Student: The target is a Streptomyces protein containing an N-acetyltransferase domain.

Target sequence: MSEIEIRDDRAAGRLEAFSGDEVVGHIEYFVLDSPAQALVPVHTIVEPAHEGKGIAGSLARELYAIAEREGTVVAPLCPYVTKWAERHPDEAPAADPALLRAAKEWLAAHPGRF

Starting minibinder: MLAFYRENPEEIVAYFVEIFGMSEEDARRRLERVLAAGRDYEAARRNGRDPGQSYQDFKAALRS

Folding the sequences together gives this model.
Amino acid sequence: MSEIEIRDDRAAGRLEAFSGDEVVGHIEYFVLDSPAQALVPVHTIVEPAHEGKGIAGSLARELYAIAEREGTVVAPLCPYVTKWAERHPDEAPAADPALLRAAKEWLAAHPGRF
Amino acid sequence: MLAFYRENPEEIVAYFVEIFGMSEEDARRRLERVLAAGRDYEAARRNGRDPGQSYQDFKAALRS
Repeated sequence: MSEIEIRDDRAAGRLEAFSGDEVVGHIEYFVLDSPAQALVPVHTIVEPAHEGKGIAGSLARELYAIAEREGTVVAPLCPYVTKWAERHPDEAPAADPALLRAAKEWLAAHPGRF
Repeated sequence: MLAFYRENPEEIVAYFVEIFGMSEEDARRRLERVLAAGRDYEAARRNGRDPGQSYQDFKAALRS
């Protein structure tokens, strides 16, 4: 069974899971600057053939780890990451409601971005 | 993710509506297409057939 490697393409706003050379899942996110710096996941996608391997959860975990290392936070709009965070409070601090509102407002102001 | 979509249909519909600006009708239709694609993939795998480009199809369904 191949090991999954996760790579952050910050310029593109994509956190990608690789099995060998093949992308088998990813999170698409944007960076919010106000009222605080946050990574905002919008899409979580995993190839159906790779379901049951924990790929989406590994992506969510890495996103929160990246935020912690950078001194920022995660404000999830993606439903998978939201549910994952509820199940992992030790690793996924709850987002400030004001920050979630700002993330939604930003996305509404940038139609077509996702 | 397919299991997540199957188990949380109303949350996925709300996400399509709120995040992508779909009508509720269009959001439910997209969810149905995503779930149908997953069933077709699972059936193809069970029968030893090439399931096609399932990752690209799944990604396209989420973006269209």

What is the site like?

Tutor: It spans the target's strand from Val42 to Val46, the following loop through Glu51, and a patch around Pro79, Tyr80 and Lys83. All structures and binding outcomes here are computed, not measured.

Student: Call the best design so far the incumbent. Briefly, glutamate in place of binder Ala3, and binding?

Tutor: No predicted effect. Alanine only grazes target Glu51, and glutamate finds no lasting partner. The starting design stays.

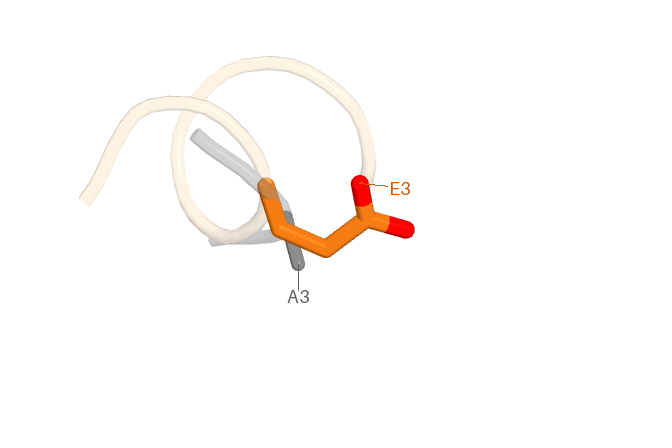
Glutamate in place of Ala3, with old side chains gray, new ones orange and target residues, when near enough to appear, blue. Each close-up shows one of several predicted models, with close polar atoms joined by dashes; some don't hold up in repeat predictions, and the text doesn't count them.

Student: Do tyrosine in place of Phe58 and methionine in place of Leu62 compromise binding?

Tutor: No, they are a predicted improvement, and both are kept. These fourth-helix positions still rest on target Pro48 and Ile45 respectively, so the gain may reflect a better fit to the same partners.

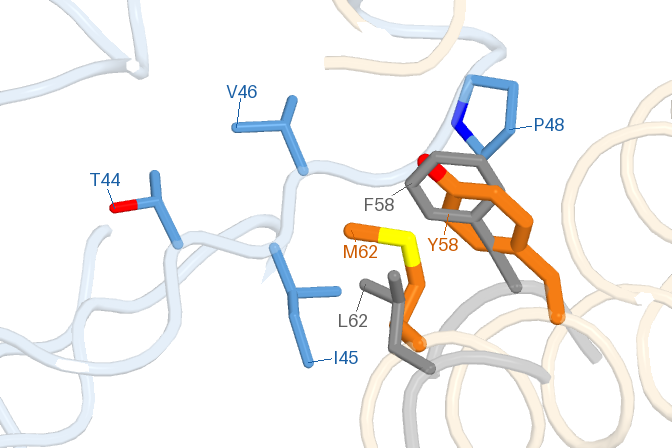
Tyrosine and methionine in place of Phe58 and Leu62, near target Pro48 and Ile45.

Student: Which way does threonine in place of Met1 shift affinity?

Tutor: Downward, by prediction. Methionine lies against target Thr44, Ile45, Val46 and Tyr80, with a backbone hydrogen bond to Glu51. The shorter threonine touches only Val46 and Glu51, and that bond disappears.

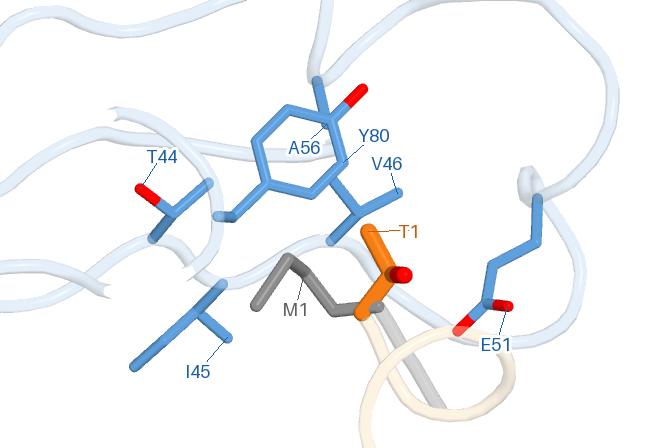
Threonine in place of Met1, near target Thr44, Val46, Glu51 and Tyr80.

Student: What do serine, glutamate and leucine in place of Arg39, Arg49 and Ser54 do to affinity?

Tutor: They raise predicted affinity, making this mutant the incumbent. None of these positions holds a target contact before or after, so contacts don't explain the gain.

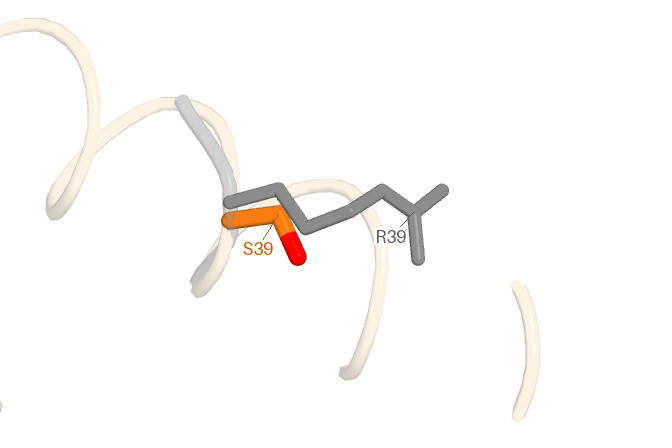
Serine in place of Arg39.

Student: Will glutamate in place of Ala3 let this incumbent engage more strongly?

Tutor: No, about as strongly in the model, so it is not kept. Either residue merely brushes target Glu51.

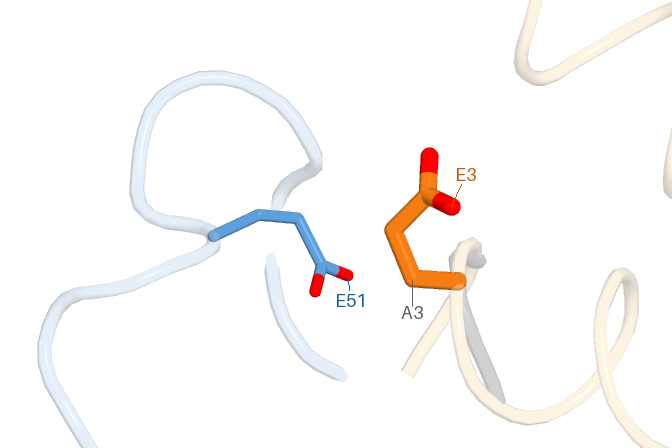
Glutamate in place of Ala3, near target Glu51.

Student: Briefly, aspartate, tyrosine and lysine in place of Asn8, Arg30 and Tyr41?

Tutor: They greatly impair predicted binding. In the incumbent, Asn8 hydrogen-bonds to target Lys83, Arg30 skims target His43, and Tyr41 covers target Glu47, Pro48 and Ala49. The mutant cannot be placed reliably, so its contacts are unknown.

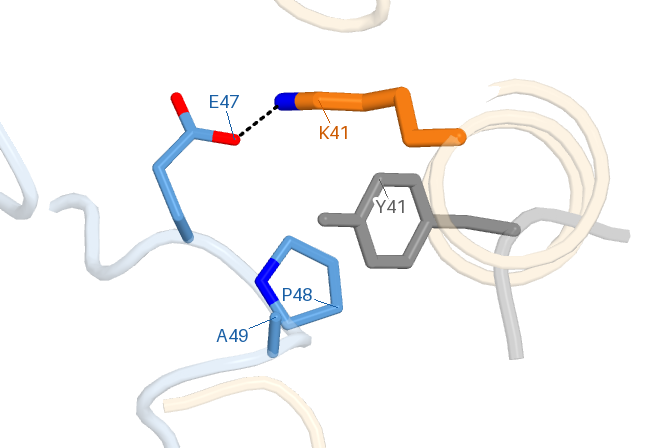
Lysine in place of Tyr41, near target Glu47, Pro48 and Ala49.

Student: Does arginine in place of Gly52 compromise binding?

Tutor: No, it is a large predicted improvement and is carried forward. Neither residue steadily touches the target, though binder Ala3 gains a backbone hydrogen bond to target Glu51. Replacing flexible glycine may steady the fourth helix, but that is an inference.

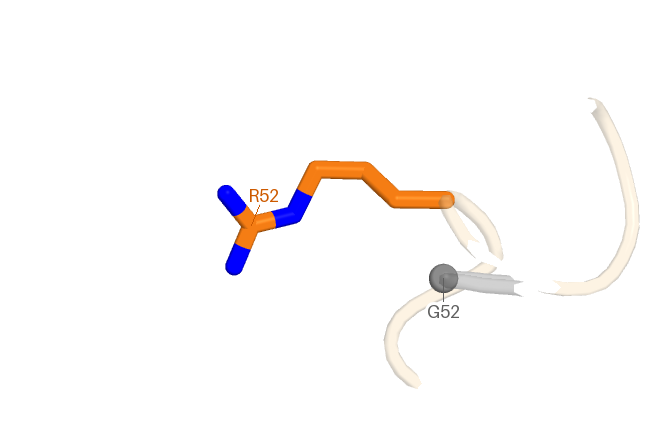
Arginine in place of Gly52.

Student: Predict how methionine in place of Tyr15 shifts affinity.

Tutor: Affinity is expected to drop. From the second helix, tyrosine hydrogen-bonds to target His43 and the Val42 backbone while leaning on Pro79. Methionine touches target Pro79 and Thr82 but makes neither bond, which probably explains the loss.

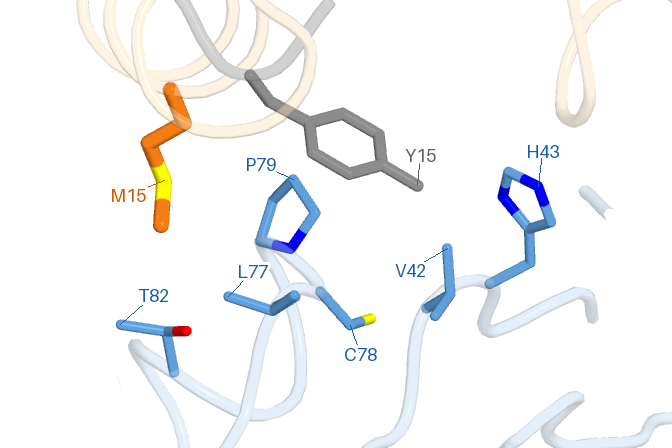
Methionine in place of Tyr15, near target Val42, His43, Pro79 and Thr82.

Student: What does leucine in place of Phe20 do to affinity?

Tutor: It lowers predicted affinity sharply. The ring nestles against target Val42, His43 and Phe114, whereas leucine reaches only His43. Being hydrophobic is apparently not enough without the ring's breadth.

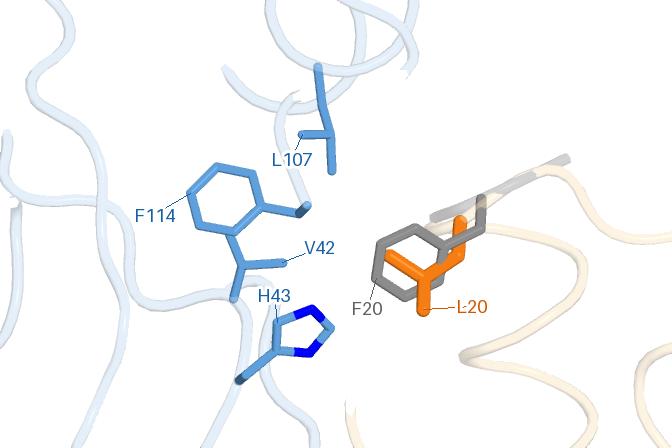
Leucine in place of Phe20, near target Val42, His43 and Phe114.

Student: Will arginines in place of Glu7 and Tyr41, with alanine in place of Arg63, strengthen engagement?

Tutor: No, modelled binding is far weaker. Glu7 has no steady partner, but Tyr41's ring on the target loop is removed, as is Arg63's salt bridge to target Glu28. No trustworthy arrangement emerges, and the blame cannot be divided.

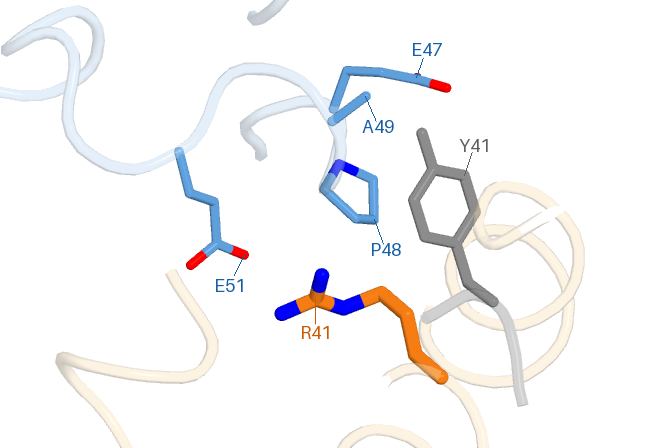
Arginine in place of Tyr41, near target Glu47, Pro48, Ala49 and Glu51.

Student: Briefly, lysine, arginine and leucine in place of Phe20, Tyr41 and Met62?

Tutor: They severely impair predicted binding. Lys20 trades the ring's packing for a hydrogen bond to target Phe114's backbone, and Leu62 lets go of target Ile45. Arg41 forms a salt bridge with target Glu47, but that does not rescue the mutant.

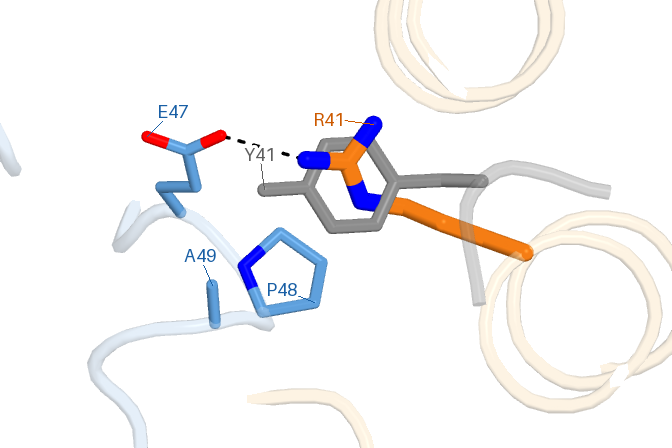
Arginine in place of Tyr41, near target Glu47, Pro48 and Ala49.

Student: Do asparagine in place of Met1 and methionine in place of Phe4 compromise binding?

Tutor: No, the prediction roughly matches the incumbent, which stays. Asn1 retains only target Tyr80, while Met4 keeps target Pro79 and Tyr80 but loses Lys83. New contacts, including binder Ile12 on target Pro79, may compensate.

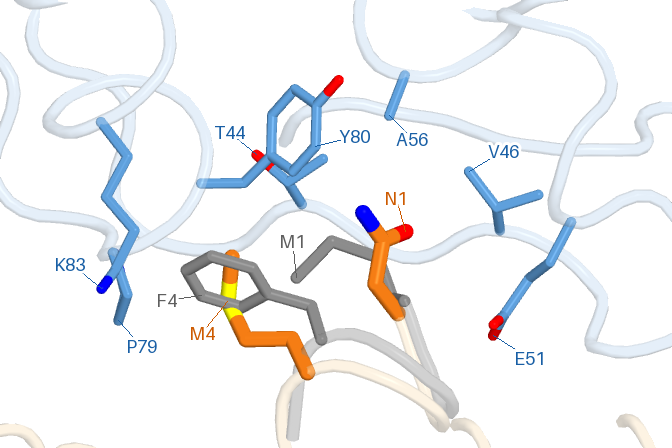
Asparagine and methionine in place of Met1 and Phe4, near target Pro79, Tyr80 and Lys83.

Student: In which direction does leucine in place of Glu11 move affinity?

Tutor: Neither, by prediction, so Glu11 stays. Its salt bridge to target Lys83 gives way to leucine's packing against Pro79 and Lys83, seemingly an even trade.

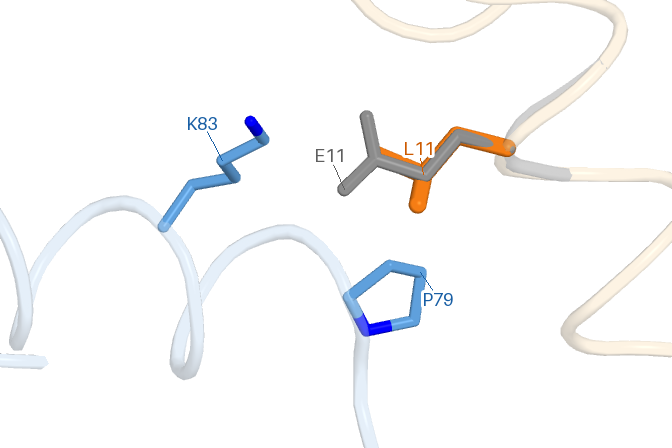
Leucine in place of Glu11, near target Pro79 and Lys83.

Student: What does restoring leucine in place of Met62 do by itself?

Tutor: It lowers computed affinity. Both touch target Ile45, though binder Arg63 stops packing against target Glu28. Unbranched, flexible methionine may fit the strand better, which suggests it contributes to the earlier paired gain.

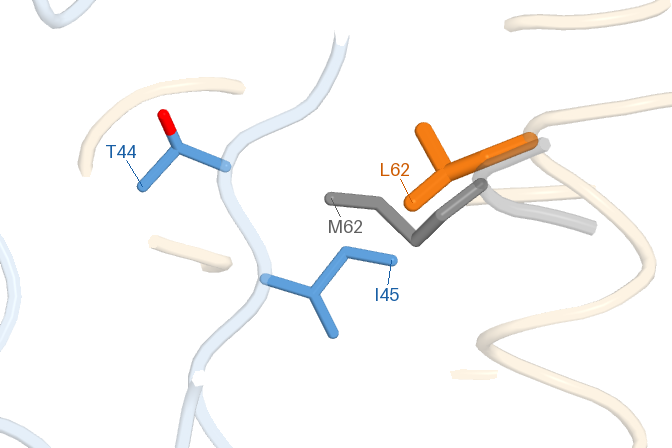
Leucine in place of Met62, near target Thr44 and Ile45.

Student: Will isoleucine in place of Phe4, with methionines in place of Tyr58 and Lys59, make the binder engage more strongly?

Tutor: No, far less strongly in the model. The methionines preserve contact with target Pro48 and Ile45, but Ile4 holds only target Tyr80, and binder Met1 loses target Thr44, Val46 and Tyr80. A disturbed N-terminus is a plausible cause, though no substitution is isolated.

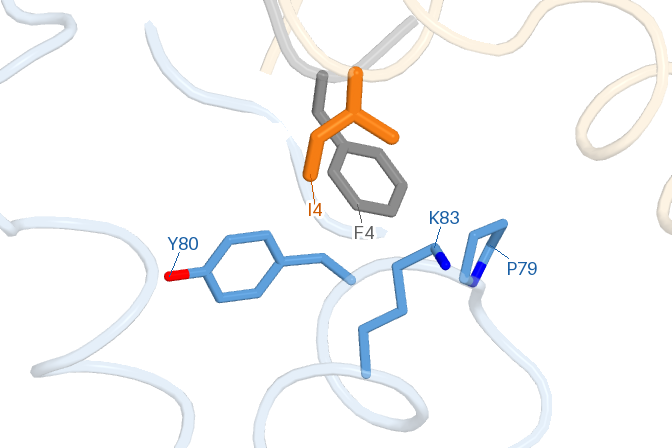
Isoleucine in place of Phe4, near target Pro79, Tyr80 and Lys83.

Student: Briefly, histidine, tyrosine and leucine in place of Leu2, Glu11 and Met62?

Tutor: Predicted binding suffers greatly. His2 keeps target Pro48 and Glu51, Leu62 keeps target Ile45, and Tyr11 exchanges the salt bridge for a hydrogen bond to target Pro79's backbone. Leu62 is unfavorable alone, but the contacts don't explain so large a drop.

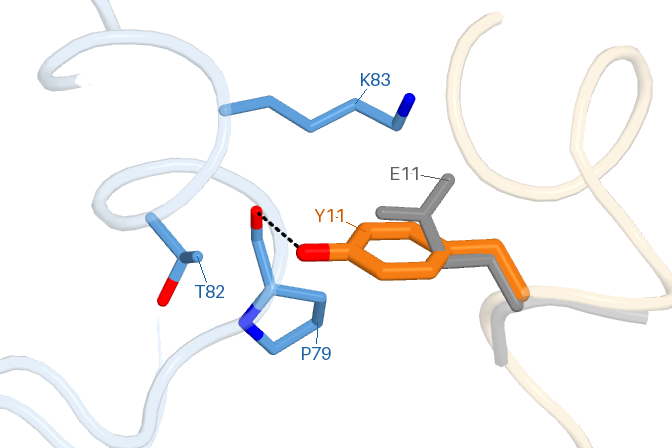
Tyrosine in place of Glu11, near target Pro79, Thr82 and Lys83.

Student: Do glutamate, lysine and arginine in place of Phe4, Phe20 and Lys59 compromise binding?

Tutor: Yes, heavily, by prediction. Glu4 loses target Pro79 and Lys83, Lys20 loses target Val42 despite hydrogen-bonding to His43, and Arg59 only grazes target His26 and Ile45. Putting charges where rings pack is probably costly, since charged groups must shed water.

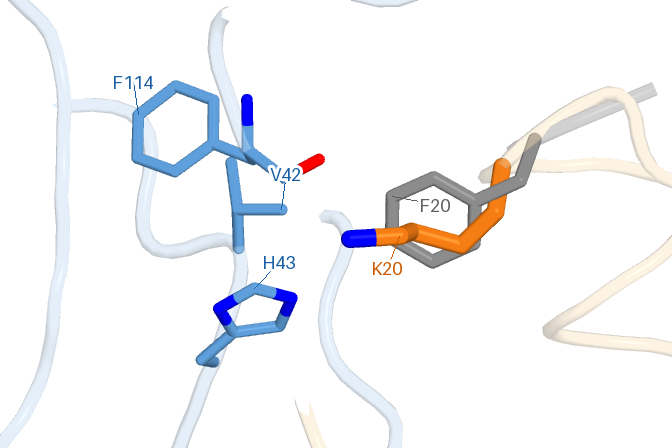
Lysine in place of Phe20, near target Val42, His43 and Phe114.

Student: Predict the shift with glutamate in place of Ala3 and leucines in place of Phe20 and Met62.

Tutor: Expected affinity falls steeply. Glu3 loses the backbone hydrogen bond to target Glu51, Leu20 again reaches only target His43, and Leu62 remains on target Ile45. The result agrees with each leucine's effect alone.

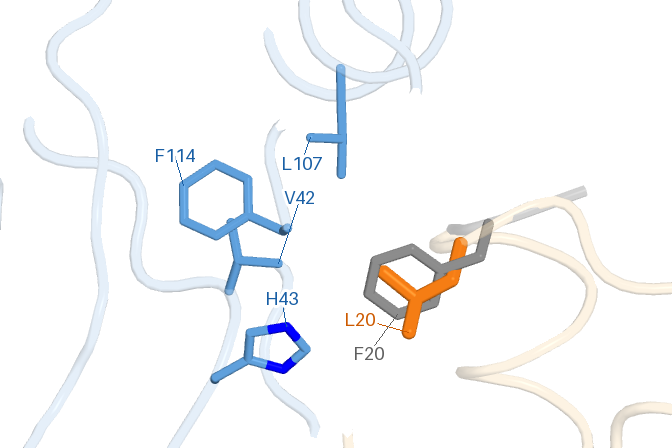
Leucine in place of Phe20, near target Val42, His43, Leu107 and Phe114.

Student: What does glutamine in place of Tyr55 do to affinity?

Tutor: It greatly lowers predicted affinity. Tyrosine lies across target Glu47 and Pro48, whereas glutamine offers just a hydrogen bond to Glu47. Binder Tyr41, Lys59 and Arg63 also lose packing, so the ring may help seat this whole face.

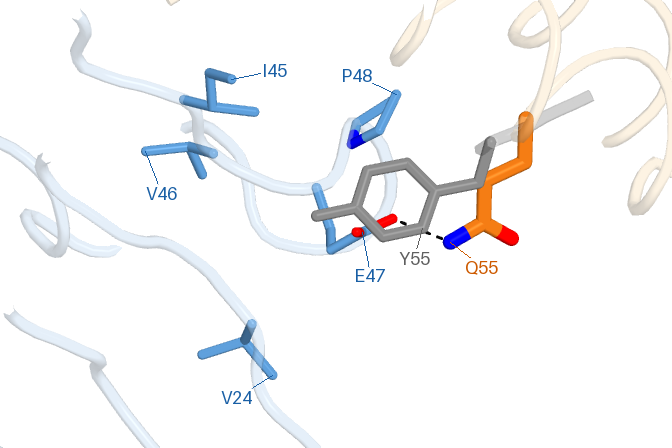
Glutamine in place of Tyr55, near target Ile45, Glu47 and Pro48.

Student: Which design is best overall?

Tutor: The incumbent carrying Ser39, Glu49, Arg52, Leu54, Tyr58 and Met62. Its interface is confidently modelled, and its predicted binding is far better than the starting design's.

Final sequence: MLAFYRENPEEIVAYFVEIFGMSEEDARRRLERVLAAGSDYEAARRNGEDPRQLYQDYKAAMRS

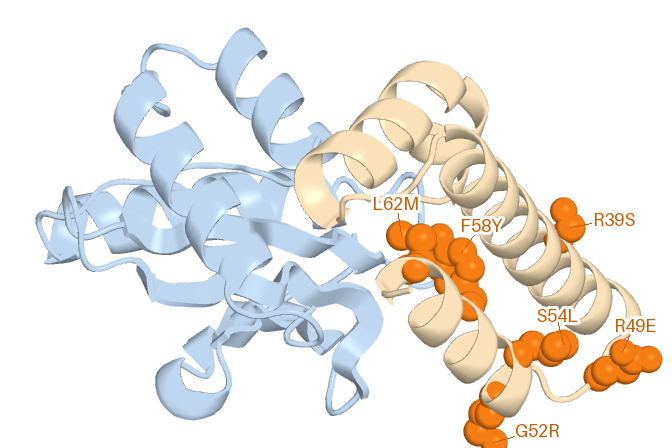
The final complex, with the target pale blue, the binder pale orange and side chains that differ from the start as orange spheres.

Student: What does this target want from a binder?

Tutor: The predictions favor aromatic side chains: Phe20 against target Val42, His43 and Phe114, Tyr55 over target Glu47 and Pro48, and Tyr15 hydrogen-bonding to the target strand. Binder Tyr41 probably belongs with them, though it is only ever changed alongside other residues.

They also favor methionine over leucine at binder position 62, against target Ile45, and arginine over glycine at 52, despite its lack of steady contact. Binder Met1 and Phe4 cover the area around target Tyr80, though an asparagine and methionine pair is tolerated. Binder position 11 accepts glutamate or leucine.

They disfavor threonine at binder position 1 and, above all, giving up the rings at 15, 20 and 55, even where the replacement gains a hydrogen bond.